The target is the HeH/LEM domain-containing protein from Cupriavidus.

Target sequence: MSELIPVELAGEYLEVHPTTFAAHEALGWRKCEKREVEQPSPTRADLEEALSRLPDDYNDPDFVVNGMRRHFGDVFTDADKARVRELVKPADKKPSDGLTVDELKAALTEKGIQFQSTALKADLQALLDGTTQPTE

Starting minibinder: QSERYYREFFRAVMELKDIEEITAEEKQKFFSFYMSAYRSSTRSLLQARSYLEYLLEKYKDNPEVYKRLKKLKKTADKMIEALAKQQ

Folding the sequences together gives this model.
Amino acid sequence: MSELIPVELAGEYLEVHPTTFAAHEALGWRKCEKREVEQPSPTRADLEEALSRLPDDYNDPDFVVNGMRRHFGDVFTDADKARVRELVKPADKKPSDGLTVDELKAALTEKGIQFQSTALKADLQALLDGTTQPTE
Amino acid sequence: QSERYYREFFRAVMELKDIEEITAEEKQKFFSFYMSAYRSSTRSLLQARSYLEYLLEKYKDNPEVYKRLKKLKKTADKMIEALAKQQ
């Protein structure tokens, strides 16, 4: 069983797996004494920030609502649930929806996904949405 | 802390959620690290990667799950490397 290594940076505390310790040191984290972490309770401002960053390219609003309720507790209200459902549309919206060929190529390039210059729009959509067709 | 960064992290959450063998509690725990990103993107990624290492150890005897978790860990490593270069 691997023991986690306590580290700190600028008043933040984490426990990290030994295999990731060097990467944390590269970001400025330093080994410290193990301690119980008291984290501030989430605030309404924290919730508003999380909602503002919630992307619209996924299809499981109930999972998101459950996670936000677990994290924010009583700060998360039924009005917020309705906002999440409005922001996170049901499964028939895909990342490729509404994008032009140029926008699809830009999105794929951003993600580091290779595509042929002669690729059809449908091929680009499939790549961006995580589906591919064998061409052999 | 760009929108692109949150989108990639969130996609990793959805990919982990789709692994049926992983428990609902483990999926929600991983999502909780995404939920913390509003406070610190660096901390959230480092917590998420550490949790992926835990899952890799737990599911090491299930090759298909292990392979999928390894891909997620590579994504987390790349995002953390990108943050380190911005420092």

All structures and binding effects described here come from prediction, and none from measurement.

## Mutant 1: p.Glu20Pro, p.Ala24Tyr, p.Thr42Leu

Binder residues Glu20 (loop), Ala24 (helix 2) and Thr42 (helix 3) make no stable contact with the target. The mutant ranks higher than the starting design and becomes the parent. Tyr24 packs against target Phe63 and hydrogen-bonds to Asn66, while Pro20 and Leu42 form no lasting contacts. The tyrosine's ring and hydroxyl are a plausible source of the gain, but the edits are not tested separately.

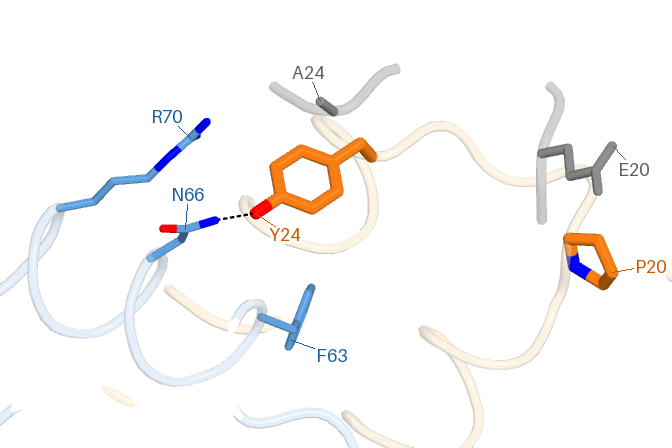
Binder edits p.Ala24Tyr and p.Glu20Pro are shown with target Phe63, Asn66 and Arg70, with old side chains in gray, new ones in orange and target residues in blue. The close-ups each come from a single predicted structure, whose polar contacts are dashed; the text goes by what most predictions agree on, which may be fewer bonds.

## Mutant 2: p.Ala82Glu

Ala82 sits in binder helix 4, off the interface. Predicted binding is essentially unchanged, so the parent stays. Glu82 finds no partner on the target either, which probably explains the indifference.

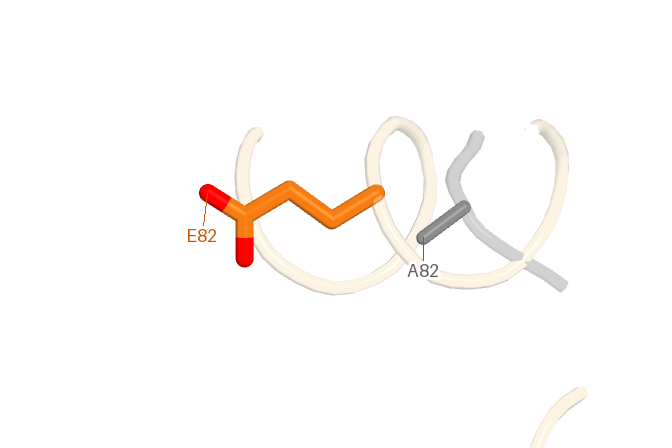
The p.Ala82Glu site has no target residue near enough to draw.

## Mutant 3: p.Met35Leu

Met35, in binder helix 2, rests against target Met68 and His71. The edit is predicted to strengthen binding and is carried forward. Leu35 keeps the same partners, and in helix 3 binder Leu46 now reaches target Glu12, and binder Glu53 target His24. Leucine is hydrophobic like methionine but less flexible, so it may settle into this spot at a lower entropic cost.

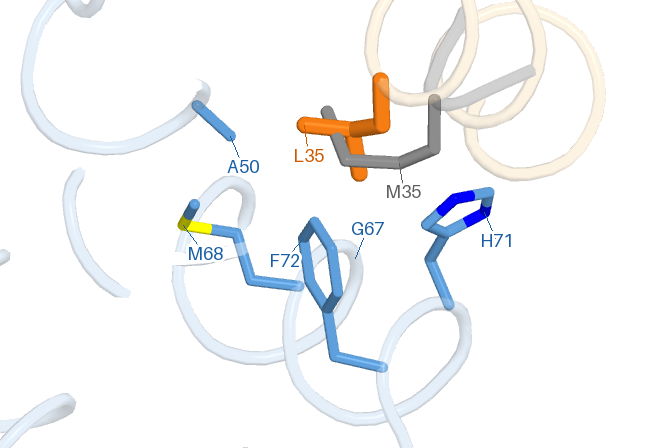
Edit p.Met35Leu is shown among target Ala50, Gly67, Met68, His71 and Phe72.

## Mutant 4: p.Gln28Asn, p.Leu35Phe, p.Arg43Glu

In the parent, Gln28 hydrogen-bonds to the backbone of target Phe63 and Gly67 and lies against Phe63 and Arg70. Binder Leu35 touches target Met68 and His71, and binder Arg43 hydrogen-bonds to the backbone of target Tyr13.

The mutant ranks far lower and is dropped. Its placement on the target is too uncertain to read contacts from. A shorter amide at 28, extra bulk at 35 and a reversed charge at 43 could each contribute.

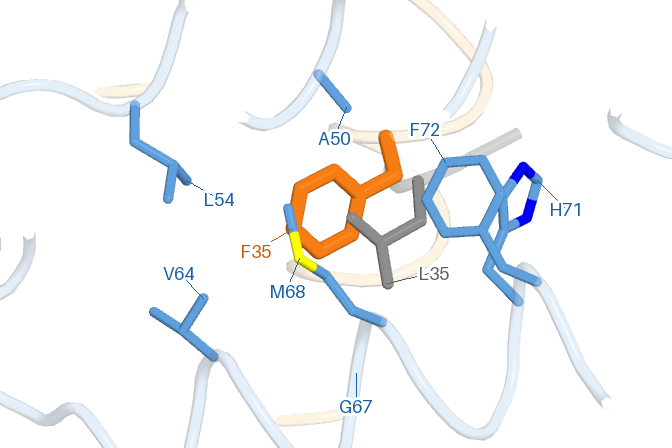
Edit p.Leu35Phe is shown with target residues including Gly67, Met68, His71 and Phe72.

## Mutant 5: p.Glu53Leu

Glu53, in binder helix 3, lies against target Thr20 and His24. The predicted effect is positive, and this mutant is the new parent. Leu53 packs on target Thr20 and Ala23, and binder Leu35 picks up target Gly67. The methyl groups of threonine and alanine likely suit leucine better than a carboxylate, which is costly to pull out of water.

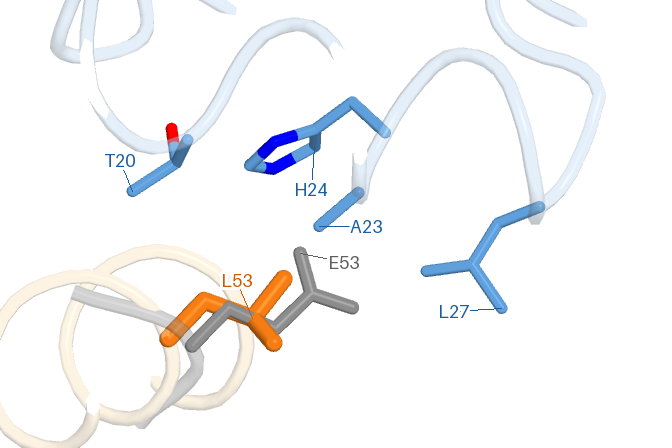
Edit p.Glu53Leu is shown beside target Thr20, Ala23, His24 and Leu27.

## Mutant 6: p.Phe31Pro

The ring of Phe31, in binder helix 2, covers target Phe63, Val64 and Gly67. This mutant is expected to be a much weaker binder, and the parent stands. Pro31 touches target Phe63 and Gly67 but misses Val64. Binder Tyr6, Phe10 and Tyr24 also lose packing, and new salt bridges elsewhere do not compensate. Losing the ring probably leaves the hydrophobic patch underfilled, and proline, lacking a backbone NH, may also distort the helix.

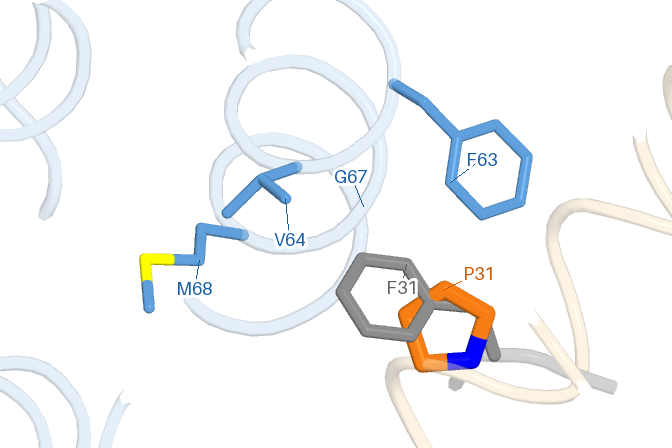
Edit p.Phe31Pro is shown against target Phe63, Val64, Gly67 and Met68.

## Mutant 7: p.Phe10Met

From binder helix 1, Phe10 contacts target Pro55, Tyr58 and Val64. The mutant ranks level with the parent and is not kept. Met10 holds target Pro55 and Tyr58 but not Val64. Binder Met14 loses target Phe63, while binder Arg7 gains a salt bridge to target Asp56. An aromatic ring appears dispensable here.

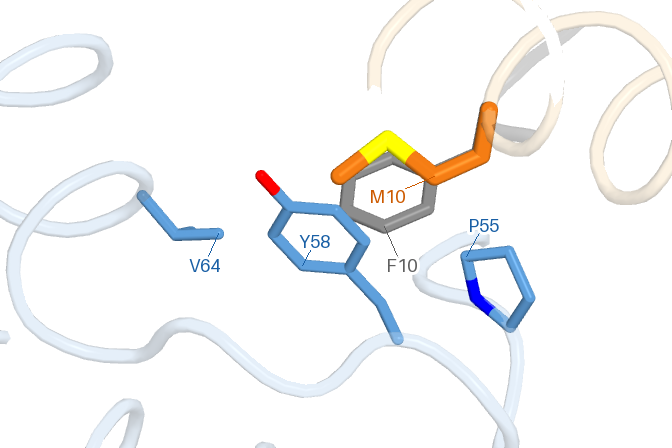
Edit p.Phe10Met is shown with target Pro55, Tyr58 and Val64.

## Mutant 8: p.Glu3Arg, p.Phe10Met, p.Tyr38Leu

Binder Glu3 has no regular partner, Phe10 touches target Pro55, Tyr58 and Val64, and binder Tyr38 rests on target Asp46 and Phe72. The predicted effect is neutral, leaving the parent in place. Met10 again gives up Val64, Leu38 moves to target Ala50 and Arg53, and binder Arg3 brings a like charge close to that arginine. These changes may each be minor, or they may cancel.

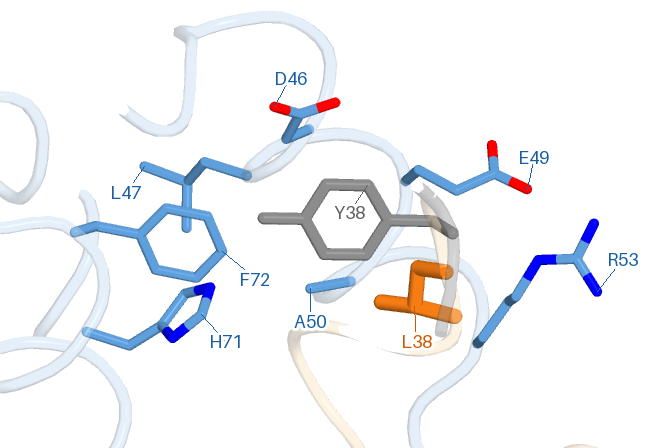
Edit p.Tyr38Leu is shown near target residues including Asp46, Ala50, Arg53 and Phe72.

## Mutant 9: p.Pro20Ser, p.Tyr24Ile, p.Leu35Ser

Binder Pro20 grazes target Thr131, binder Tyr24 engages target Phe63 and Asn66, and binder Leu35 sits on target Gly67, Met68 and His71. Together the edits are predicted to weaken binding, so none is retained. Ser20 has no stable contact, Ile24 keeps Phe63 but cannot hydrogen-bond to Asn66, and Ser35 reaches only His71. Both the missing tyrosine hydroxyl and the reduced hydrophobic cover at 35 are reasonable suspects.

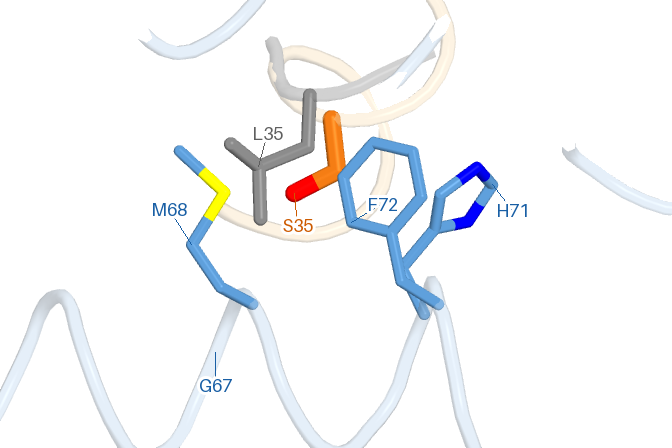
Edit p.Leu35Ser is shown with target Gly67, Met68, His71 and Phe72.

## Mutant 10: p.Phe10Leu

The parent's Phe10 spans target Pro55, Tyr58 and Val64. The ranking hardly moves, and phenylalanine stays. Leu10 retains only Pro55, and binder Leu35 slips off target Gly67. As with methionine, lost contacts carry no clear penalty, suggesting that this position accepts various sizeable hydrophobic side chains.

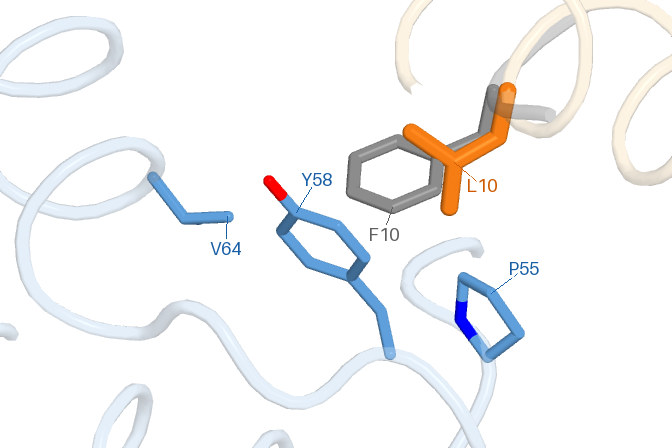
Edit p.Phe10Leu is shown beside target Pro55, Tyr58 and Val64.

## Mutant 11: p.Ser2Trp

Ser2, at the start of binder helix 1, hydrogen-bonds to target Arg53. The mutant is expected to bind about as well as the parent, which remains. Trp2 only brushes the arginine. The original hydrogen bond is probably worth little, since water competes readily at an interface edge.

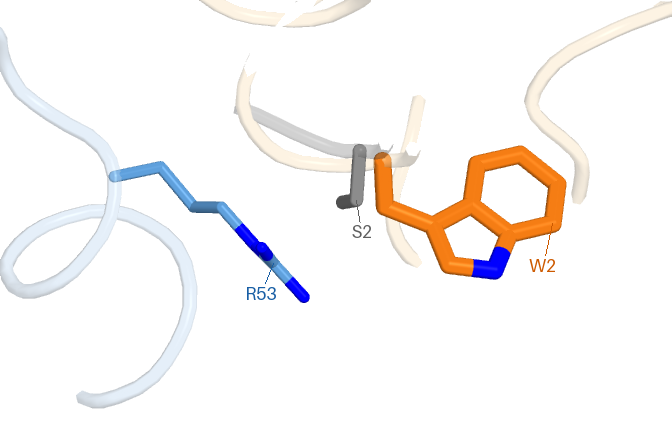
Edit p.Ser2Trp is shown next to target Arg53.

## Mutant 12: p.Arg11Tyr, p.Lys27Tyr, p.Leu35Phe

Binder Arg11 has no persistent contact, Lys27 leans on target Phe63, and binder Leu35 meets target Gly67, Met68 and His71. The predicted effect is strongly negative, and the edits are discarded.

Tyr11 gains target Pro55 and a hydrogen bond to Asp57, Tyr27 keeps Phe63, and Phe35 contacts target Ala50, Met68, His71 and Phe72. However, binder Phe10, Val13 and Tyr38 lose target Val64, Phe63 and Phe72, respectively. Phe35 also appears in mutant 4 and may crowd its neighbors out of position, though it is never tested alone.

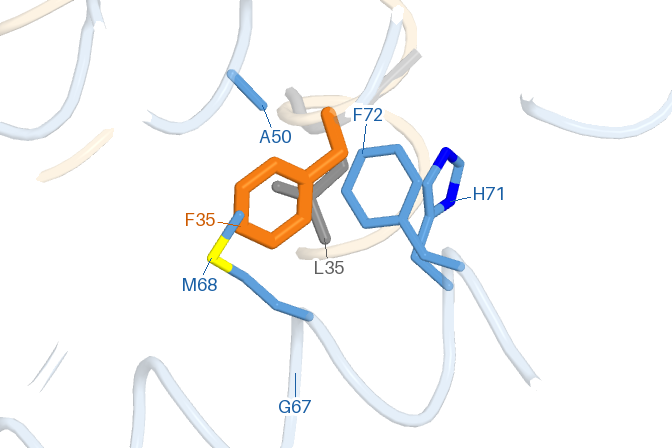
Edit p.Leu35Phe is shown amid target Ala50, Gly67, Met68, His71 and Phe72.

## Mutant 13: p.Arg49Pro

Arg49, within binder helix 3, packs against target Leu27. The mutant ranks lower, so arginine is retained. Pro49 makes no lasting contact, although binder Arg43 gains hydrogen bonds to target Glu12 and Tyr13. The likely costs are the lost packing of arginine's long aliphatic stem and strain from a proline inside the helix.

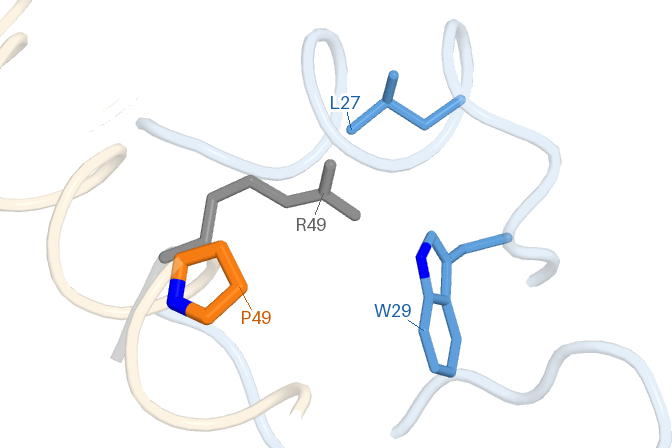
Edit p.Arg49Pro is shown with target Leu27 and Trp29.

## Mutant 14: p.Met14Ser, p.Pro20Tyr, p.Phe31Val

Binder Met14 touches target Phe63, binder Pro20 skims target Thr131, and binder Phe31 lies over target Phe63, Val64 and Gly67. This combination is predicted to weaken binding sharply and is not adopted. Ser14 contacts target Tyr58 instead, Tyr20 finds no partner, and Val31 misses Val64, as Pro31 does. Shrinking both 14 and 31 probably strips hydrophobic cover from around target Phe63, though their shares cannot be separated.

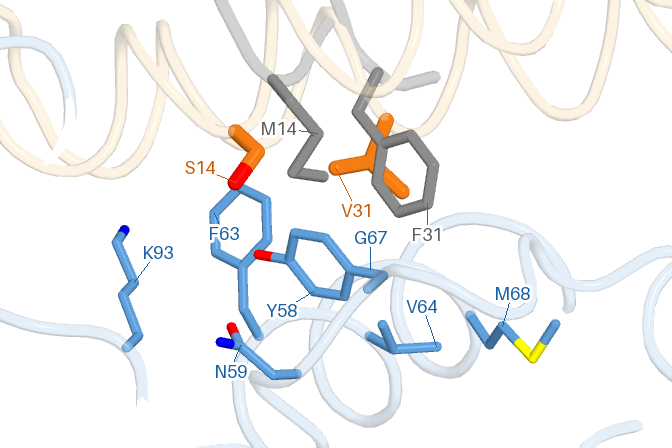
Edits p.Phe31Val and p.Met14Ser are shown with target residues including Tyr58, Phe63, Val64 and Gly67.

## Mutant 15: p.Glu25Trp

Glu25, in binder helix 2, forms a salt bridge with target Arg70. No real change in binding is predicted, and the parent is kept. Trp25 packs against the same arginine, so ring contact may roughly replace the ion pair, or neither may matter much.

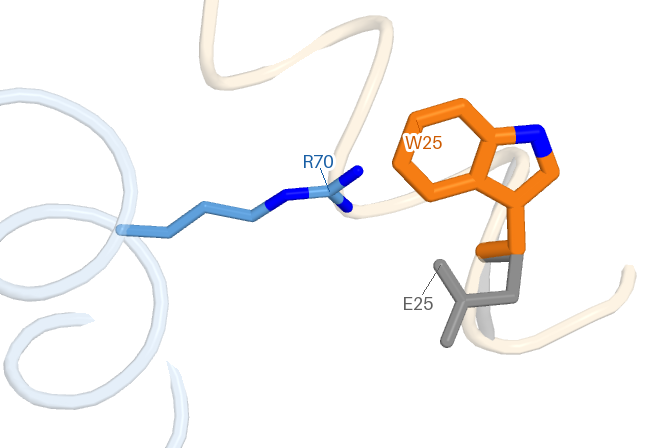
Edit p.Glu25Trp is shown at target Arg70, with the old binder superimposed on the new pose.

## Mutant 16: p.Phe31Val, p.Leu42Arg, p.Leu53Tyr

In the parent, Phe31 covers target Phe63, Val64 and Gly67. Binder Leu42 touches target Glu12, and binder Leu53 touches target Thr20 and Ala23. A much weaker binder is expected, and the mutant is set aside.

Arg42 adds a salt bridge to Glu12 and Tyr53 extends to target His24 and Leu27, but Val31 again misses Val64. Every mutant lacking Phe31 ranks far lower, making that edit the leading suspect without clearing the other two.

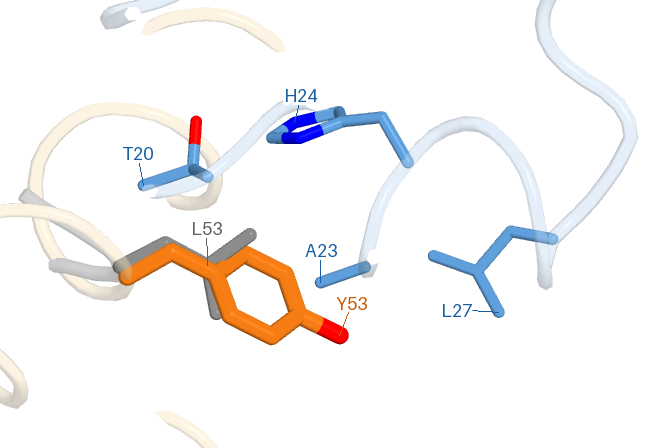
Edit p.Leu53Tyr is shown against target Thr20, Ala23, His24 and Leu27.

## What the target wants

The best design is mutant 5, carrying p.Glu20Pro, p.Ala24Tyr, p.Met35Leu, p.Thr42Leu and p.Glu53Leu. It ranks far higher than the start, and its interface is confidently predicted.

Final sequence: QSERYYREFFRAVMELKDIPEITYEEKQKFFSFYLSAYRSSLRSLLQARSYLLYLLEKYKDNPEVYKRLKKLKKTADKMIEALAKQQ

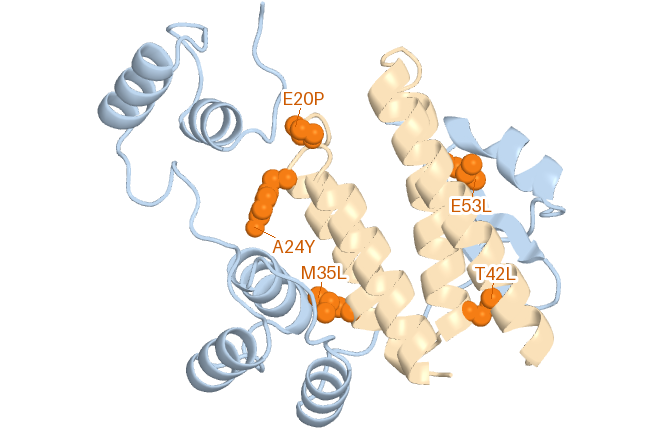
The final complex shows the target in pale blue and the binder in pale orange, with side chains that differ from the start as orange spheres.

The predictions favor close hydrophobic packing on the target helix running from Phe63 to Phe72. Binder position 31 appears to need a large side chain such as phenylalanine to reach target Val64. Leucine is preferred to methionine at binder 35, against target Gly67, Met68 and His71. Binder Val13, Met14, Tyr24, Lys27 and Gln28 gather around target Phe63, with Tyr24 also hydrogen-bonding to Asn66, though their individual value is untested.

On binder helix 3, the predictions favor leucine over glutamate at 53, facing target Thr20 and Ala23, and arginine over proline at 49, facing target Leu27. Binder position 10 accepts phenylalanine, methionine or leucine, and the edits tried at 2, 25 and 82 make little difference.

The predictions argue against prolines within the contacting helices, against shrinking residue 31 and, less certainly, against phenylalanine or serine at 35. Added salt bridges do not rescue the mutants that lose this central packing.